Substitutions in a minibinder against a HigA2-like protein

A tryptophan on a beta strand is the most distinctive residue of this site on the target, a HigA2-like helix-turn-helix domain-containing protein. The strand offers backbone hydrogen bonds, while nearby helices present both nonpolar and charged side chains. The binder is a 78-residue minibinder.

Target sequence: MASAVKKLKCGTSMERALNKRAADKVCDGVKKRLRNAIVAEIADKGYTNSEVCSMTCVPSSRVRELKEKQGDGFQLETLLRMAITLKLDVEMVAFWNHDVIKARVKIS

Starting binder sequence: SPSSRNEPIRLRFDSKAPKASADRFIRIAIRILREILEFIAAVAAGDLTDEEIDRKGAELRRRAERLEREQEAAIAAQ

Backbone model:
């Protein structure tokens, strides 16, 4: 047998659930940063909800929900699409060596 | 550094990218981002060997770099 045989790790379902929650927390953090940047840009440019709707194809009522934090159900794809359409530059930076595992989002 | 693990993976969107191709770039980037998040979860869970970590990290970096080059090319073409 070659020494390259993949070693299966014996983890508990609790350990796996905690690790999935860590990944979900990173995803939620990315969403929060995108949402905050979108709301800040809307305020800075003075766009109405109707103007944002015209630009992004997101209904005005959904834009209002985003501003009021009722938009917990926004998909990451939707938030990124809105940010790009509003001309925000987005950079996600991920470190992947097993001593440092994190992702960060910069929006400008 | 002794390995590529010390270089971060960067997913960059340039707001100058042409509108006609932006939807495609967004879809590609979302796929890469989801895979990065799944990769982070798998590493944290201890589900990957060191070799698998290196290989998957390099793959994700290559795809992120290709996306950046495609954006630059699209911007230059307008």
């Amino acid at each position: 047998m070659a020494s390259a045989v993949k070693k299966l790790k014996c983890g508990t379902s609790m350990e796996r659930a905690l690790n999935k929650r860590a990944a979900d927390k990173v995803c939620d953090g990315v969403k929060k940063r995108l949402r905050n940047a979108i709301v800040a840009e809307i305020a800075d440019k003075g766009y109405t909800n109707s103007e944002v709707c015209s630009m992004t194809c997101v209904p005005s009522s959904r834009v209002r929900e985003l501003k009021e934090k009722q938009g917990d159900g926004f998909q990451l794809e939707t938030l990124l699409r809105m940010a790009i359409t509003l001309k925000l530059d987005v950079e996600m930076v991920a470190f992947w060596n097993h001593d440092v595992i994190k992702a960060r989002v910069k929006i400008s | 550094s002794p390995s590529s693990r010390n270089e971060p993976i960067r997913l960059r969107f340039d707001s100058k990218a042409p509108k006609a191709s932006a939807d495609r770039f967004i879809r590609i980037a979302i796929r890469i981002l989801r895979e990065i998040l799944e990769f982070i979860a798998a590493v944290a869970a201890g589900d990957l060997t060191d070799e698998e970590i290196d290989r998957k990290g390099a793959e994700l970096r290559r795809r992120a770099e290709r996306l950046e080059r495609e954006q630059e090319a699209a911007i230059a073409a307008q």

All structures and outcomes here come from a predictive model rather than measurement, so real binding may differ. Each variant is made from the best design so far, the incumbent, and is compared with it. Substitutions are always in the binder.

What does Ile40Thr do in the binder's second helix, where the isoleucine rests against target Ile101? It is computed to be neutral, and the starting design remains the incumbent. The threonine touches target Trp96 instead, so one contact may make up for the other.

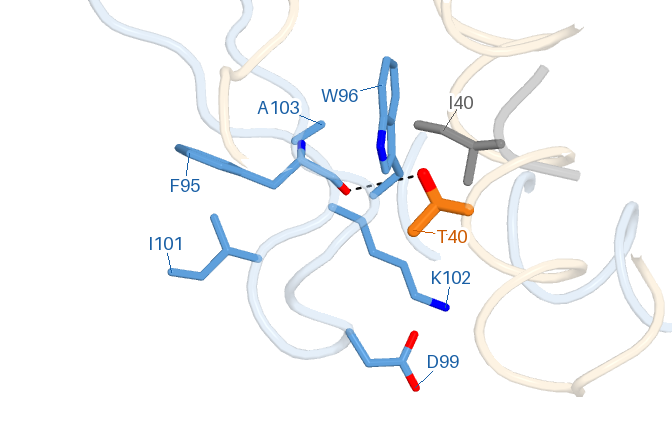
Ile40Thr near target Trp96 and Ile101, with the old side chain in gray, the new one in orange and target residues in blue. Each close-up shows one of several predicted models, with close polar atoms joined by dashes; the description keeps to bonds found in a majority of the models.

How does Glu51Ile fare in the third helix, where the glutamate has no lasting contact with the target? Predicted binding is about the same, and the substitution is dropped. The isoleucine finds no steady partner either, which probably explains why losing the charge matters little.

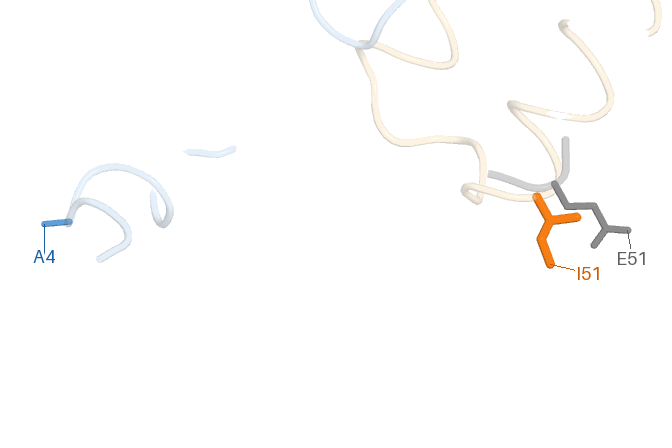
Glu51Ile, shown with target Ala4.

Binder Phe13, on the strand, touches target Leu80, Ile84 and Val90 and shares a backbone hydrogen bond with Val90. What follows from Phe13Leu? It is predicted to stabilize the complex greatly and becomes the incumbent. The leucine keeps the backbone bond, but its packing narrows to Leu80. Elsewhere, binder Arg10, Ser15 and Ile26 gain contact with target Glu91, Ile84 and Glu77, respectively, while binder Leu33 loses target Leu76 and Met92. The smaller side chain may let its neighbors settle closer than the rigid ring allows.

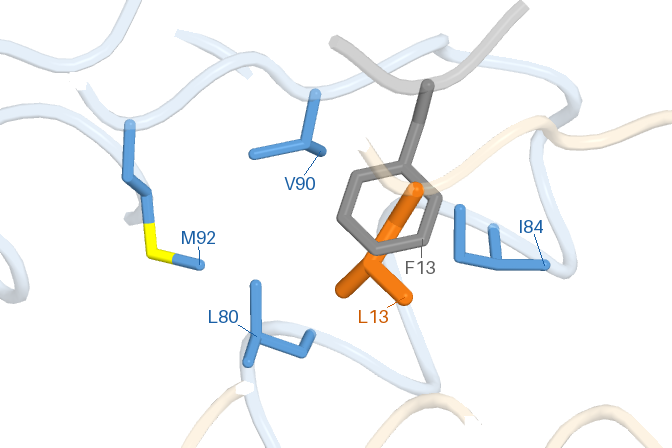
Phe13Leu among target Leu80, Ile84, Val90 and Met92.

What about Arg61Phe, which replaces a third-helix arginine that only grazes target Trp96? The variant is expected to bind about as well as the incumbent, which stays. The phenylalanine makes no steady target contact. Shifts elsewhere may cancel out: binder Glu7 gains a backbone hydrogen bond to target Trp96, for example, while binder Ile26 and Arg27 lose their packing against target Glu77.

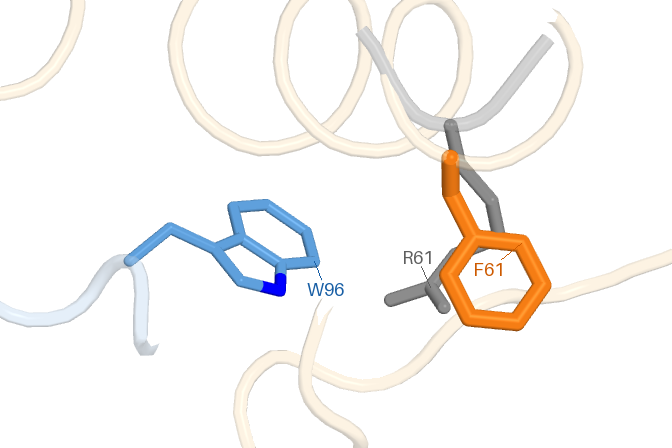
Arg61Phe, shown with target Trp96.

On the binder's strand, Arg12 lies against target Glu91 and forms a salt bridge with it. What is the effect of Arg12Gly? Computed stability hardly changes, and the arginine is retained. Glycine only brushes target Val90 and Glu91. The salt bridge seems to add little, as is common when water competes for both charges.

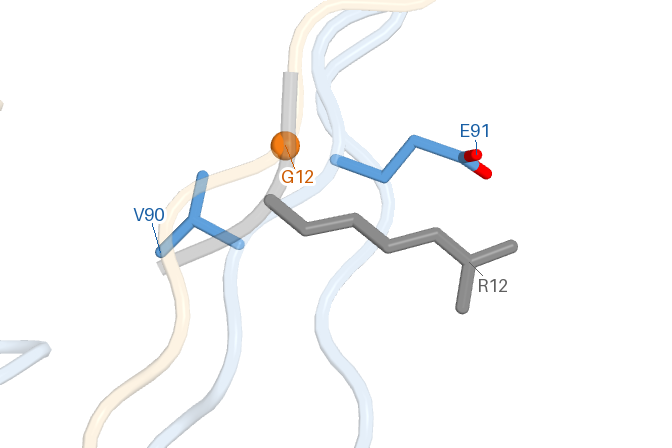
Arg12Gly beside target Val90 and Glu91.

Binder Asp47, in the loop after the second helix, hydrogen-bonds to target Asn19 and sits near target Glu15. How does Asp47Gln compare? It is predicted to strengthen binding and is carried forward. Glutamine keeps the hydrogen bond and settles against Glu15, while binder Glu38 gains contact with target Lys20. The likely reason is relief of the repulsion between two negative side chains.

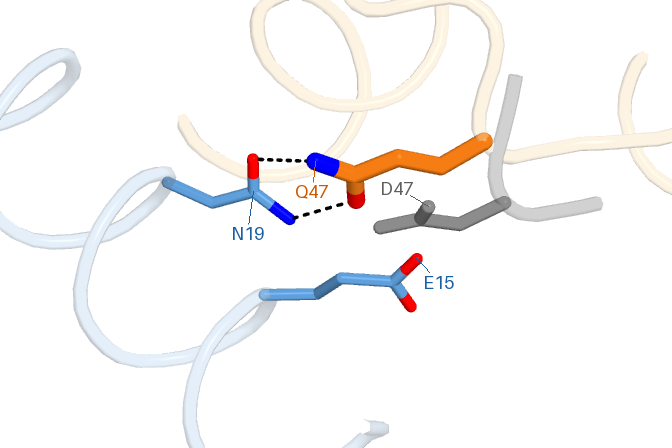
Asp47Gln with target Glu15 and Asn19.

Binder Asp14, in the loop after the strand, also lies near a like charge, target Asp89. What does Asp14Asn do? No real change in binding is predicted, so the incumbent stands. The asparagine lightly touches target Ile84 and Asp89, and binder Ser15 gains contact with target Leu88. This pair of acids apparently costs little to begin with.

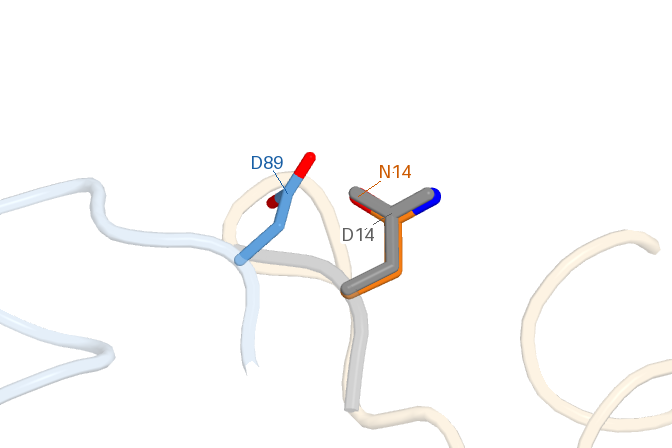
Asp14Asn next to target Asp89.

What happens with Arg34Tyr, at a second-helix arginine that forms a salt bridge with target Asp24? The computed result is a tie, and the substitution is not kept. Tyrosine hydrogen-bonds to Asp24 and lies along target Ala23, Asp24 and Cys27, plausibly repaying the lost charge pair.

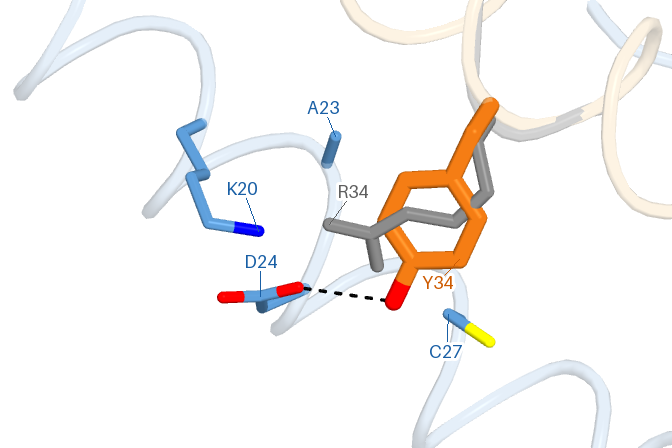
Arg34Tyr with target Lys20, Ala23, Asp24 and Cys27.

Binder Leu11, on the strand, meets target Met92 through both a backbone hydrogen bond and side-chain packing, while binder Arg34 pairs with target Asp24. How does Leu11Phe+Arg34Ala fare? It is computed to be unfavorable and is set aside. Phenylalanine keeps both kinds of contact with Met92, but alanine has no steady partner, and binder Arg27 no longer rests against target Glu77. The lost salt bridge, the bulkier ring or both could be responsible.

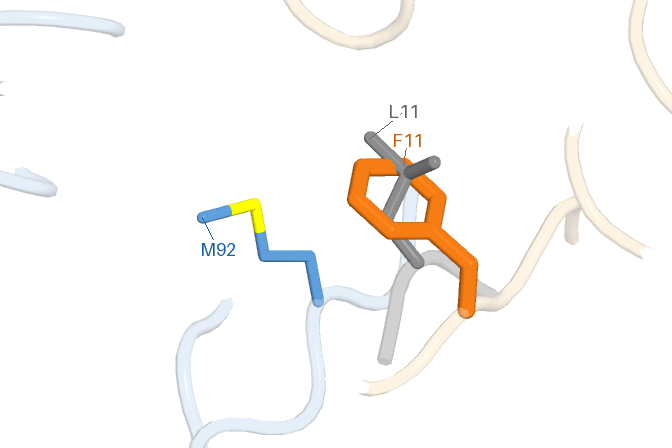
Leu11Phe beside target Met92.

What comes of Leu11Asp+Lys16Tyr, which replaces the same leucine opposite target Met92 and a loop lysine that skims target Asp89? The pair is predicted to destabilize the complex severely, and the incumbent stays. The binder cannot be placed reliably, so no new contacts can be described. A carboxylate may be costly to bury where the strands pair, although this variant does not separate the two substitutions.

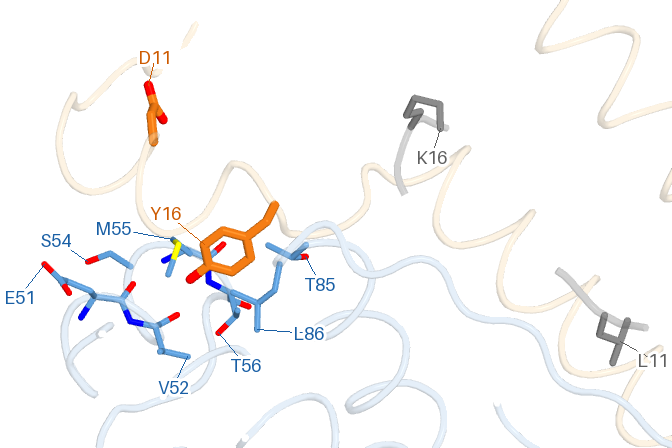
Leu11Asp+Lys16Tyr laid onto the earlier design's pose, with target residues including Met55, Thr85 and Leu86.

Binder Arg10, on the strand, lies across target Glu91 and Val93 and forms a salt bridge with Glu91. What does Arg10Lys change? Expected binding is much the same, and the arginine stays. Lysine touches both residues without the salt bridge, again suggesting that an individual charge pair with Glu91 contributes little.

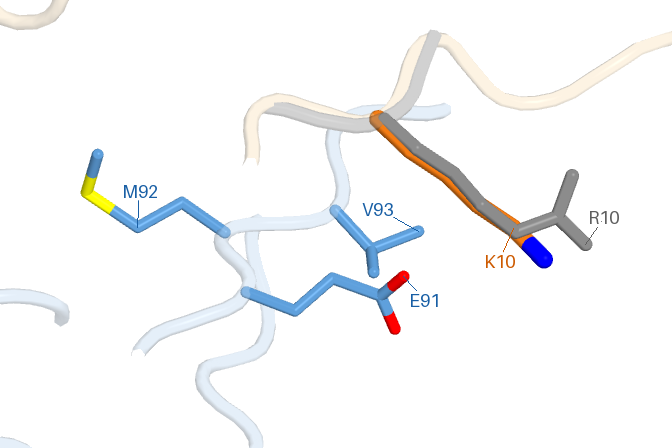
Arg10Lys with target Glu91, Met92 and Val93.

In the incumbent's second helix, Ile36 just reaches target Ala94, and Ile40 now contacts target Ala94, Trp96 and Ile101. What is the result of Ile36Ser+Ile40Phe? This variant is expected to be a stronger binder, and both substitutions are carried forward. Serine still only grazes Ala94, while phenylalanine lies along target Ala94, Phe95 and Trp96. Binder Ser15 gains contact with target Leu88, binder Leu11 loses its packing against target Met92, and binder Arg10 and Asp23 approach like charges at target Arg104 and Glu77. The broad ring may cover the target strand better, but neither substitution is tested alone, so the credit belongs to the pair.

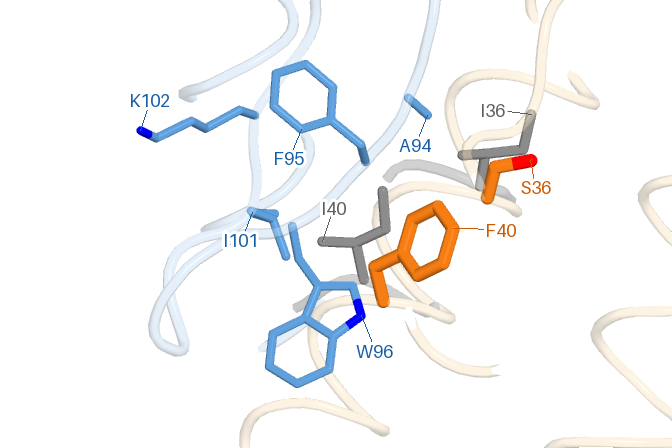
Ile36Ser+Ile40Phe with target Ala94, Phe95, Trp96 and Ile101.

Binder Gln47 touches target Glu15 and hydrogen-bonds to target Asn19. How does Gln47Arg do? It is computed to be neither favorable nor unfavorable, and glutamine remains. Arginine stays against Glu15 and forms a salt bridge with it, but gives up the bond to Asn19, possibly an even trade.

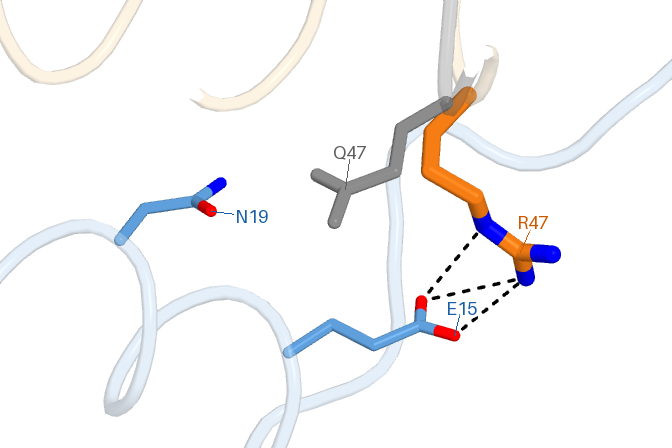
Gln47Arg with target Glu15 and Asn19.

Binder Leu11 now holds target Met92 through the backbone alone, and binder Ala44, in the second helix, sits against target Trp96 and Asp99. What does Leu11Asp+Ala44Met do? It is predicted to weaken binding sharply and is discarded. No dependable arrangement of the complex emerges. Aspartate at position 11 is the likelier cause, since both variants carrying it behave alike, though a contribution from the methionine cannot be excluded.

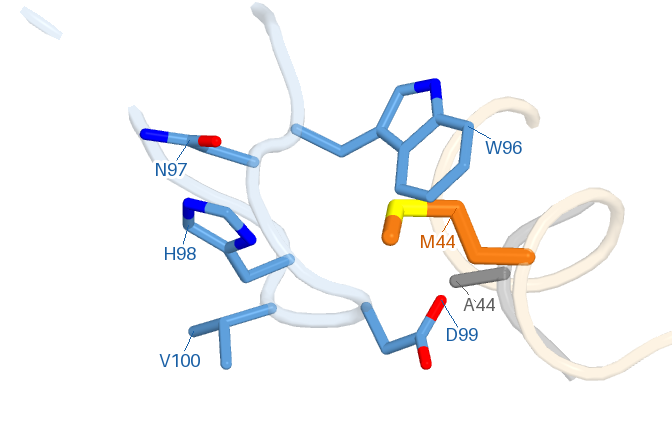
Ala44Met, with the variant laid onto the earlier design's pose, near target Trp96, His98 and Asp99.

What about Ala44Lys on its own, at that same alanine beside target Trp96 and Asp99? Predicted stability is essentially unchanged, so the alanine is kept. Lysine preserves those contacts, reaches target Ile101 and hydrogen-bonds to the backbone of Asp99, while binder Ala41 loses touch with Ile101. There seems to be room for a long side chain here, but little net reward.

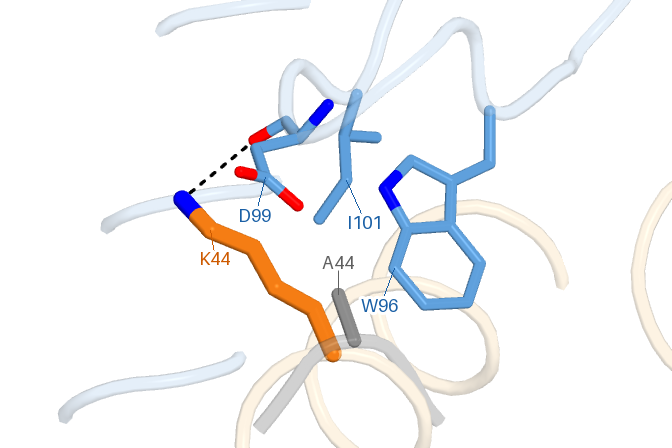
Ala44Lys with target Trp96, Asp99 and Ile101.

How does Gln47Leu fare, given the glutamine's contact with target Glu15 and its hydrogen bond to target Asn19? It is expected to bind comparably and does not displace the incumbent. Leucine touches Glu15 without the hydrogen bond, and binder Ser15 loses contact with target Leu88. The bond to Asn19 therefore looks dispensable.

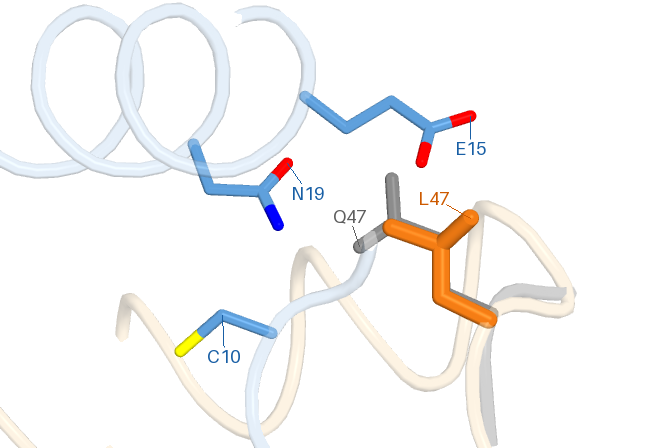
Gln47Leu with target Cys10, Glu15 and Asn19.

What follows from Leu11Ser+Gln47Met, replacing the leucine whose backbone pairs with target Met92 and the glutamine that meets target Glu15 and Asn19? The combination is computed to be neutral and is not adopted. Serine maintains the backbone bond, and methionine rests against Glu15. Binder Leu33 gains contact with target Cys27 and Val30, and binder Leu37 with target Ile101. Unless the substitutions offset each other, position 11 accepts a small polar residue, which points to charge as the trouble with aspartate.

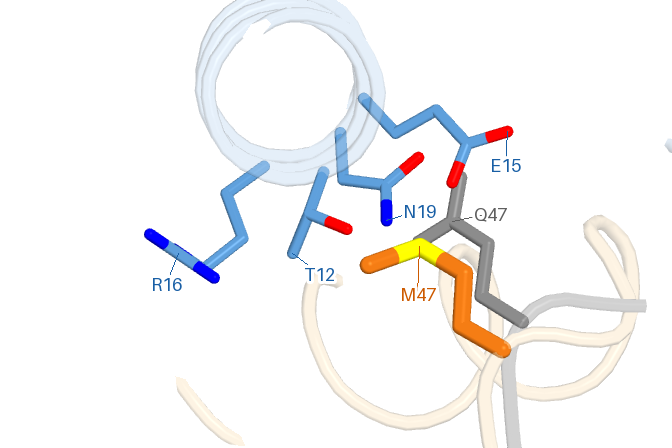
Gln47Met with target Thr12, Glu15, Arg16 and Asn19.

The best design overall carries Phe13Leu+Ile36Ser+Ile40Phe+Asp47Gln. It is expected to be a far stronger binder than the starting design, and its interface is modelled with confidence.

Final binder sequence: SPSSRNEPIRLRLDSKAPKASADRFIRIAIRILRESLEFFAAVAAGQLTDEEIDRKGAELRRRAERLEREQEAAIAAQ

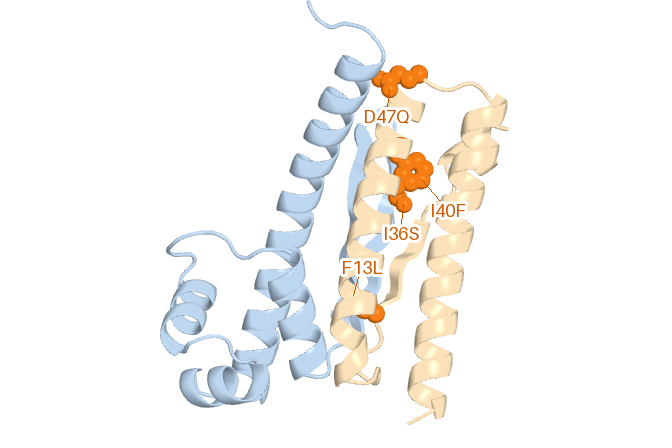
The whole final complex, with the target in pale blue, the binder in pale orange and the side chains that differ from the start as orange spheres.

The predictions favor a binder that pairs a strand with the target's strand and lays a helix alongside it. The backbones of binder residues 9, 11 and 13 bond to target Ala94, Met92 and Val90. From the helix, binder Ile26, Ile30, Leu33 and Leu37 cover a surface that includes target Leu76, Leu80, Met92 and Val26. Binder Asp23, Arg27 and Arg34 add salt bridges to target Arg81, Glu77 and Asp24, though tyrosine serves about equally at position 34.

Among the side chains compared, the predictions most clearly favor leucine over phenylalanine at binder position 13, facing target Leu80. They also favor phenylalanine at 40, beside target Trp96, together with serine at 36. At position 47, near target Glu15, the need seems to be simply the absence of negative charge, since glutamine, arginine, leucine and methionine all appear acceptable. The choices they disfavor are aspartate at 47, the combination of phenylalanine at 11 with alanine at 34 and, by inference from the two largest predicted losses, aspartate at position 11 in the paired strand.